The target is a prophage regulatory protein from an unclassified Nitrosomonas, or possibly one domain of it.

Target sequence: MSLSTAVTPQHHQHTQPSERLLTIAEVAASVGFKSSSIYLKIQQGTFPKPLKIGTASRWRESEVQAWIKKQIQGGA

Starting nanobody, with residues numbered sequentially along the chain: QVQLVESGGGLVQAGGSLRLSCTASGRDFVTTFAAWFRQAPGKERDRVSAISWGFNITWYHDSVKGRFTISRDNAKNTVYLQMNSLKPEDTAVYYCAARVKLLDSDSDAPKYWGQGTQVTVSS

Co-folded model of the target and the binder:
Amino acid sequence: MSLSTAVTPQHHQHTQPSERLLTIAEVAASVGFKSSSIYLKIQQGTFPKPLKIGTASRWRESEVQAWIKKQIQGGA
Amino acid sequence: QVQLVESGGGLVQAGGSLRLSCTASGRDFVTTFAAWFRQAPGKERDRVSAISWGFNITWYHDSVKGRFTISRDNAKNTVYLQMNSLKPEDTAVYYCAARVKLLDSDSDAPKYWGQGTQVTVSS
């Protein structure tokens, strides 16, 4: 029911977009790894840790983007 | 079965432009990362540019920044390399590479290579 549009009118375009939270499925698709590989990388300290929202795991889009940028720059 | 097919190569005068295309054929997949590489005779294959699928995060080798632009069209499963202000030093076989995830697969996205397309810049 409630839409984010009620919040949107209070800020103009700026350099910092609203933070999106990603599911494991969205993360997996973005980086090309299966979920178990992502969790192994998290355990090894080589992928951003999720936020816990209740029992759900979510990732900040900005952190996943930064990780992708690092991989692309490193020749992934 | 996924195949990457490059097109758009050819002979062009220095200062000219070419647009390369790389189309992933098949169905029920996404391309997660794509890149263009080039290899001149007797040289190592060099990465020219790369792009991520979900967020359009791009990378360019310093030698092509400002002249080349990578982009993609997800509806066509196609990655483009717009090459402007071409120099004889850009002469090479250009290869598309991509990681492709099948939508109904629970596996990591394997890396695929195209067969390459020749770009020749004369002056």
């Amino acid at each position: 029911m409630s839409l984010s549009t009620a919040v949107t009118p209070q800020h103009h375009q700026h350099t910092q977009p609203s933070e999106r939270l990603l599911t494991i499925a969205e993360v997996a698709a973005s980086v090309g790894f299966k979920s178990s590989s992502i969790y192994l990388k998290i355990q090894q300290g080589t992928f951003p840790k999720p936020l816990k929202i209740g029992t759900a795991s979510r990732w900040r889009e900005s952190e996943v983007q930064a990780w992708i940028k690092k991989q692309i720059q490193g020749g992934a | 079965q996924v195949q990457l097919v490059e097109s758009g190569g050819g002979l062009v005068q220095a200062g000219g432009s070419l647009r390369l295309s790389c189309t992933a054929s098949g169905r029920d997949f996404v391309t997660t990362f794509a890149a263009w590489f080039r290899q001149a005779p007797g040289k190592e294959r060099d990465r020219v540019s790369a792009i991520s699928w979900g967020f359009n995060i791009t990378w360019y080798h310093d030698s092509v920044k400002g002249r080349f632009t990578i982009s993609r069209d997800n509806a066509k499963n196609t990655v483009y390399l717009q090459m402007n202000s071409l120099k004889p030093e850009d002469t090479a076989v250009y290869y598309c590479a991509a990681r492709v995830k099948l939508l109904d697969s629970d596996s990591d996205a394997p890396k695929y290579w195209g067969q390459g397309t020749q770009v020749t810049v004369s002056s």

All the structures here are predictions, and every verdict on binding was computed from them rather than measured.

The first mutant carried K101M in CDR3, and its predicted binding to the target improved. Lys101 had made no steady contact, whereas methionine settled against the target's loop residue Phe33. The binder's Ser105 also gained a backbone hydrogen bond to target Lys34. A flexible, greasy side chain suits an aromatic neighbor, and it may have helped to remove a positive charge from the vicinity of Lys34. This mutant became the current lead.

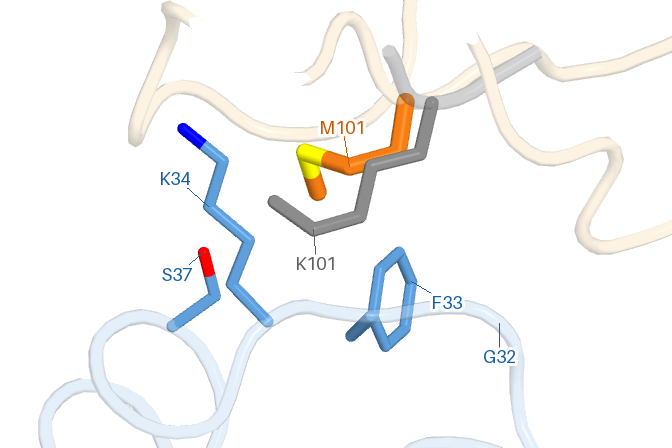
K101M near target Gly32, Phe33, Lys34 and Ser37, with the old binder overlaid on the new pose, the old side chain gray, the new one orange and target residues blue. Only one of the repeated predictions is pictured each time, with dashes for its possible hydrogen bonds; some don't hold up in repeat predictions, and the text doesn't count them.

For this binder, A50Y in CDR2 was predicted to hinder binding severely. Ala50 had rested against Ile72, on a helix near the target's C-terminus, and with tyrosine there the complex could not be modelled with confidence. The likeliest explanation is that a space suited to a methyl group had no room for an aromatic ring. The lead kept its alanine.

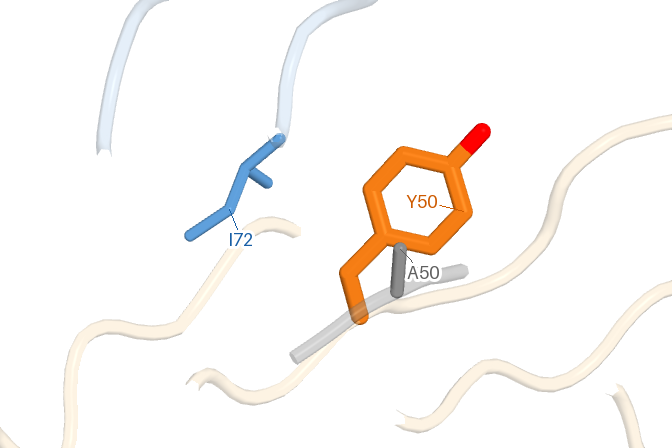
A50Y beside target Ile72.

Per the model, A109R in CDR3 probably did not alter affinity for the target. In the current lead, Ala109 only grazed target Phe33, and arginine found no lasting partner. The bond from the binder's Ser105 to target Lys34 disappeared at no evident cost, hinting that it contributed little. The mutation was not kept.

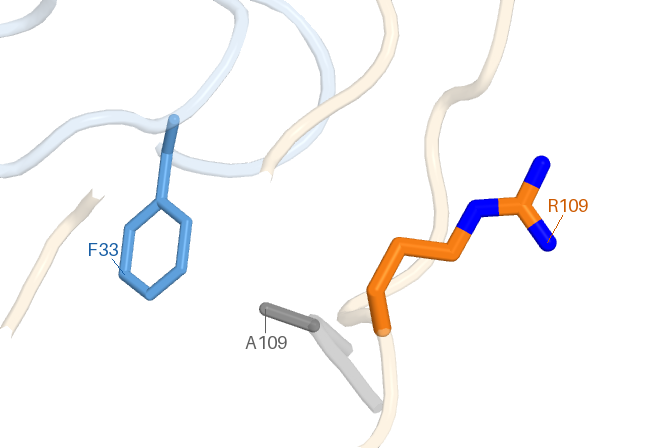
A109R with target Phe33.

Swapped into the current lead, the F33L change in CDR1 impaired predicted binding. The binder's own Phe33 had spread across target Ile68, Gln71, Ile72 and Ala76, while leucine reached only Ile72. A new hydrogen bond from the binder's Lys111 to the backbone of target Ala76 did not make up the difference. Leucine is hydrophobic too, so the breadth of the ring seems to have mattered, and phenylalanine stayed.

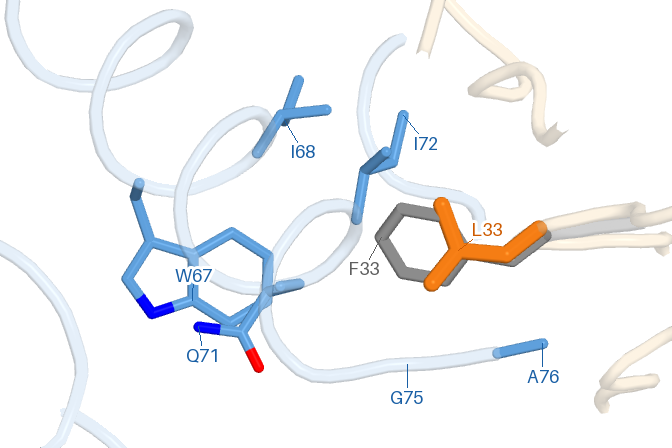
F33L among target Trp67, Ile68, Gln71, Ile72, Gly75 and Ala76.

With F55G present in CDR2, the binder's hold on the target was expected to loosen sharply. Phe55 had lain against target Ser30, Glu61, Gln65 and Ile68, bridging two helices. Glycine, having no side chain, kept none of these contacts. Losing that buried surface probably explains the drop, although a floppier loop could have added to it. The lead was unchanged.

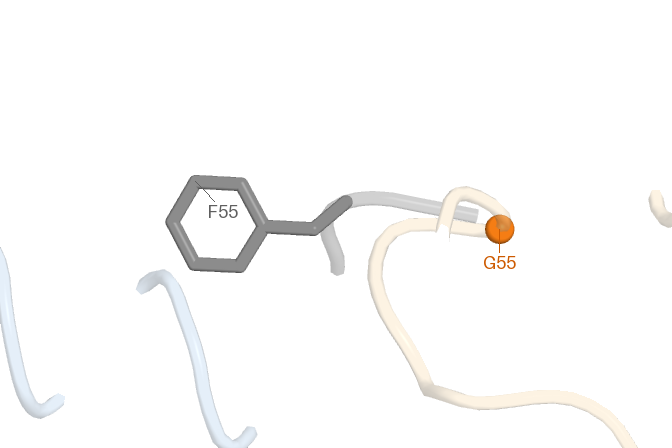
F55G with the old binder overlaid on the new pose and no target residue close enough to draw.

Predicted binding under I57R, also in CDR2, was badly impaired. Ile57 had nestled among Gln65, Ile68 and Lys69 along one face of a target helix, and the arginine mutant gave no reliable pose. A long, positively charged side chain plausibly made a poor neighbor for both the hydrophobic Ile68 and the positive Lys69. Isoleucine was retained.

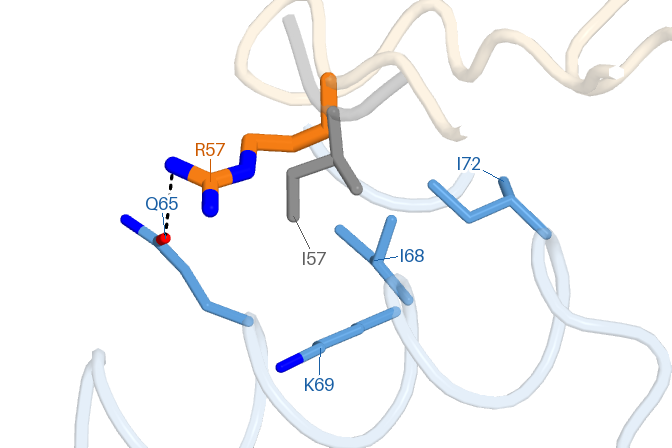
I57R with target Gln65, Ile68, Lys69 and Ile72.

In the same loop, G54R helped binding in the prediction. Gly54 had offered a backbone-to-backbone hydrogen bond with target Ser30. Arginine instead leaned on Ser30 and Glu26 and formed a salt bridge with the glutamate. It also came close to the target's Arg20, but the attraction apparently outweighed that repulsion.

Elsewhere, the binder's Phe33 traded target Ala76 for Val31, and its Asp108 and Ala109 gained hydrogen bonds to the backbones of target Lys34 and Gly32, respectively. Some of the benefit may have come from this resettling. The mutant, carrying K101M and G54R, became the current lead.

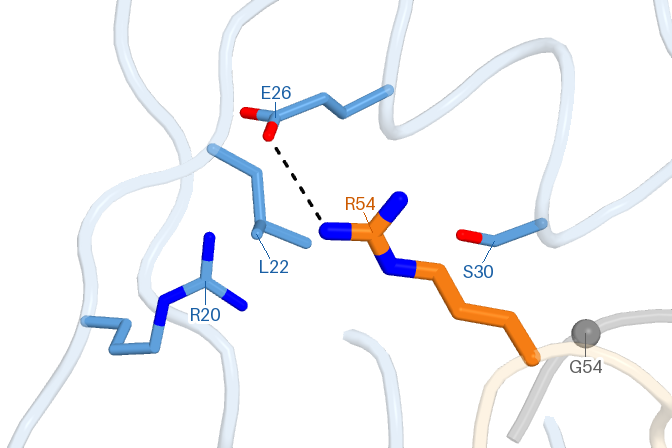
G54R with target Arg20, Leu22, Glu26 and Ser30.

According to the model, S107A in CDR3 probably left affinity where it was. Serine and alanine each just brushed target Lys34, so the hydroxyl appeared to be doing little at the interface. The binder's Met101 picked up a contact with target Ala28 without moving the result, and the mutation was set aside.

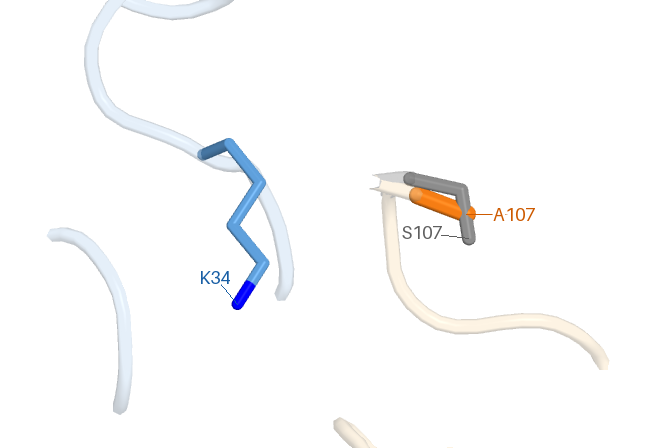
S107A beside target Lys34.

Introduced into the current lead, R54P greatly weakened modelled binding. Proline still touched target Ser30, but the salt bridge and the other contact with Glu26 were gone. Glycine had managed without that bridge, so proline may have brought a further problem: it restricts the backbone and has no amide hydrogen to donate. Arginine remained in the lead.

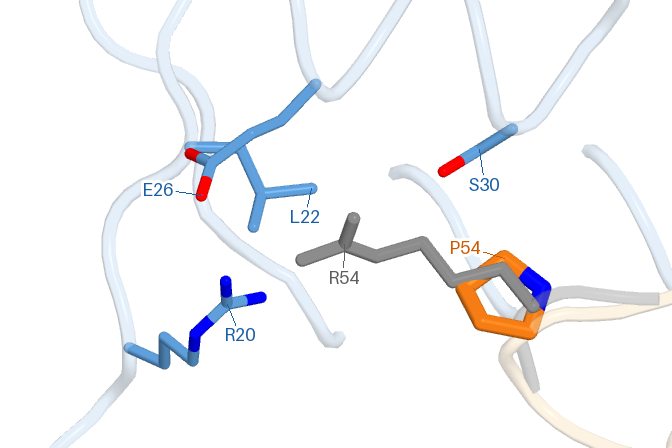
R54P with target Arg20, Leu22, Glu26 and Ser30.

With W59Y in place in CDR2, the binder's grip was predicted to hold. Tyrosine covered target Ile72 and Gln73, just as tryptophan had. A smaller aromatic side chain seemed sufficient for this end of the helix, but it offered no clear advantage, so the lead kept Trp59.

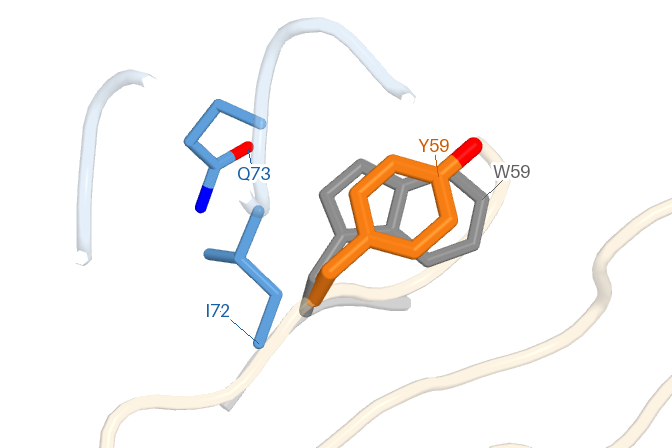
W59Y against target Ile72 and Gln73.

Computed binding under T32A in CDR1 improved. Threonine had sat against the target's Gly32, while alanine contacted the adjacent Val31, at the end of a helix. The binder's Phe33 regained target Ala76, its Met101 reached Ala28, and its framework residue Arg47 added a hydrogen bond to the backbone of Gln73. Trimming a branched, polar side chain to a methyl group may have let the surfaces fit more closely. T32A joined K101M and G54R in the current lead.

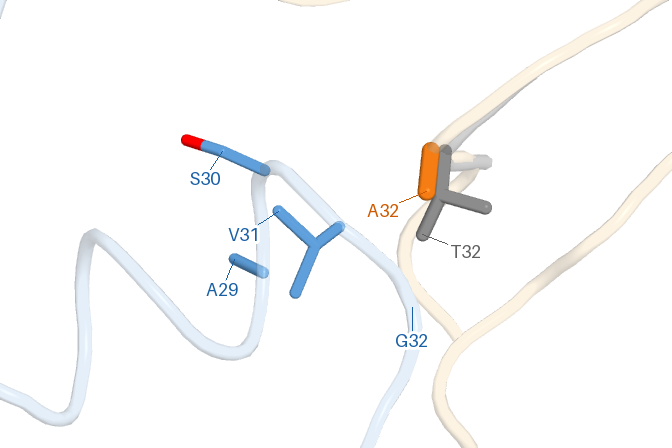
T32A beside target Ala29, Ser30, Val31 and Gly32.

For this binder, F33T in CDR1 was predicted to be a major hindrance to binding. The binder's phenylalanine had been touching target Val31, Ile68, Ile72 and Ala76, and threonine held on to none of them. The binder's Arg47 also lost target Gly75, and its Ile57 lost Ile72. Together with the milder setback from leucine, this suggested that the patch needed a large hydrophobic side chain. The mutation was dropped.

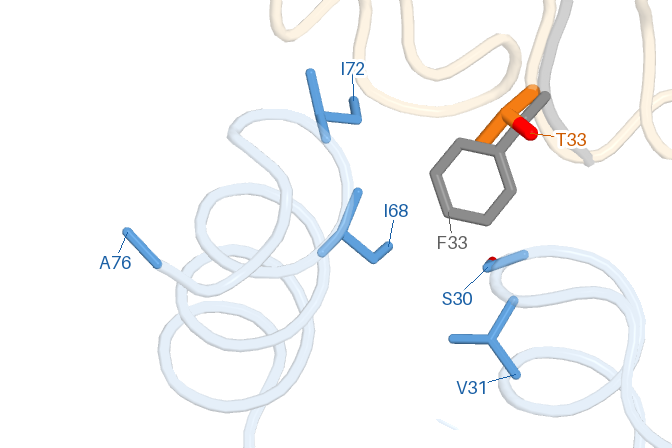
F33T with target Ser30, Val31, Ile68, Ile72 and Ala76.

Per the model, I51G in CDR2 probably lowered affinity a great deal. Direct contacts hardly explain this, since both isoleucine and glycine only skimmed target Ile72. The binder's Arg54 gained a hydrogen bond to target Ser30, while its Phe33 lost Ala76 and its Arg47 lost the bond to Gln73. Position 51 usually faces into a nanobody's core, so glycine may have undermined the support for CDR2. Ile51 stayed.

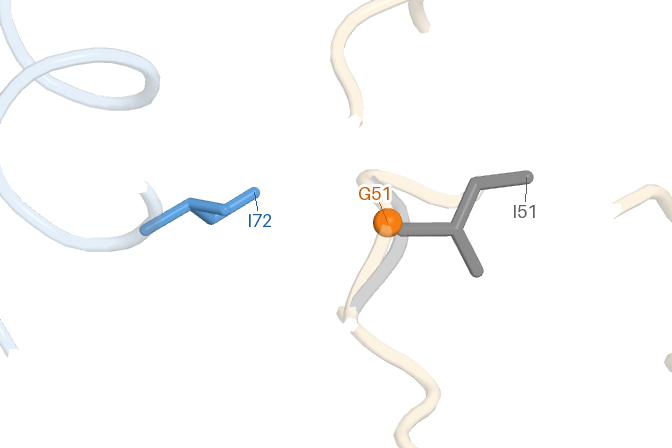
I51G near target Ile72.

Swapped into the current lead, which now included T32A, the S107A change again made no real difference to predicted binding. Serine's faint touch on target Lys34 gave way to no steady contact, and target Ile72 exchanged the binder's Ile57 for Ala50 as a partner. Position 107 looked peripheral in both backgrounds, and serine was left in place.

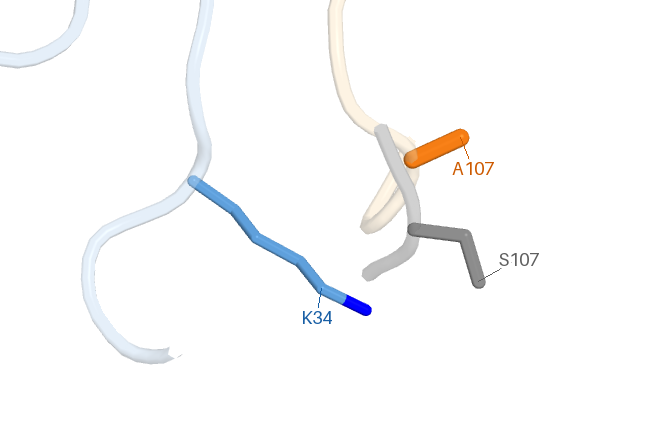
S107A near target Lys34.

Once V100H was present in CDR3, the binder's hold was expected to slacken considerably. Neither valine nor histidine made steady contact with the target, yet the pose shifted. The binder's Phe33 lost target Val31, and Arg54 parted from Glu26, breaking the salt bridge. The bulkier, more polar histidine may have disturbed the way the loops supported one another. The current lead stood.

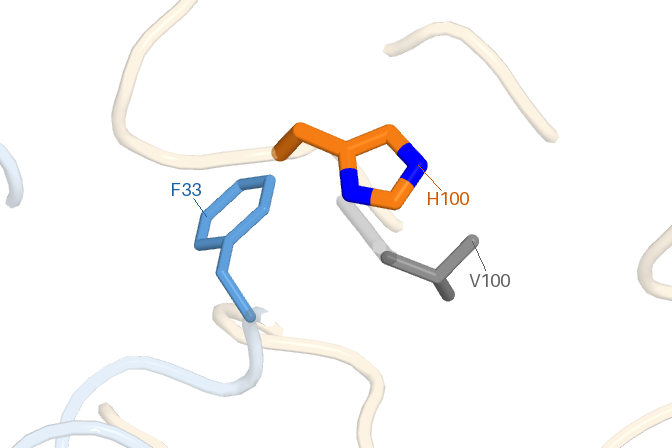
V100H near target Phe33, with the old binder overlaid on the new pose.

Predicted binding under A32R in CDR1 was heavily impaired. Alanine had touched only target Val31, whereas arginine extended over Val31, Gly32 and Phe33. Meanwhile, the binder's Phe33 gave up target Val31 for Gln71, and Arg54 lost its contact and salt bridge with Glu26. Since alanine had also outperformed threonine, extra bulk here probably pushed more valuable contacts out of place. The mutation was not carried forward.

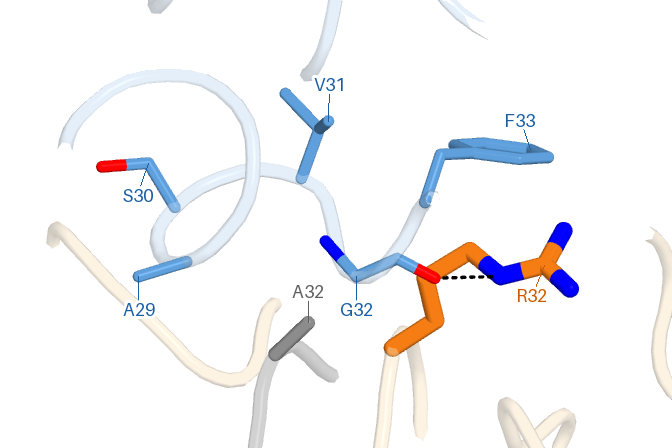
A32R with target Ala29, Ser30, Val31, Gly32 and Phe33.

The best design overall combined T32A, G54R and K101M. It was predicted to bind far better than the starting nanobody, with a confidently modelled interface.

Final sequence: QVQLVESGGGLVQAGGSLRLSCTASGRDFVTAFAAWFRQAPGKERDRVSAISWRFNITWYHDSVKGRFTISRDNAKNTVYLQMNSLKPEDTAVYYCAARVMLLDSDSDAPKYWGQGTQVTVSS

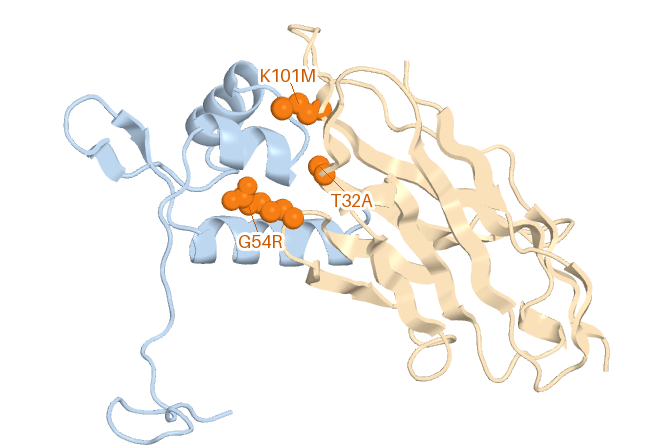
The whole final complex, with the target pale blue, the binder pale orange and the side chains that differ from the start as orange spheres.

Against this target, the predictions favor broad hydrophobic coverage of Val31 and the helix face bearing Ile68 and Ile72. On the binder, that means large aromatic rings at positions 33 and 55, a hydrophobic residue such as isoleucine at 57, and either tryptophan or tyrosine at 59. Positions 32 and 50 are best kept small, with alanine preferred among the residues tried.

Around that center, the predictions favor arginine at binder position 54 to pair with target Glu26, and methionine at 101, which in the final model lay against target Ala28, Gly32 and Lys34. That model also had hydrogen bonds from the binder's Arg47 to the backbone of target Ile72 and Gln73, from Ser105 to Lys34, and from Asp108 to Lys34 and Ser37, though these binder positions were never mutated. Binder positions 107 and 109 tolerated the substitutions tried.

The changes to avoid, by the same predictions, are shrinking the binder's rings at 33 or 55, crowding 32 or 50, and placing arginine at 57 or proline at 54. The binder's Ile51 and Val100 are also worth preserving: they made little or no contact with the target, but they appear to support the residues that carry the interface.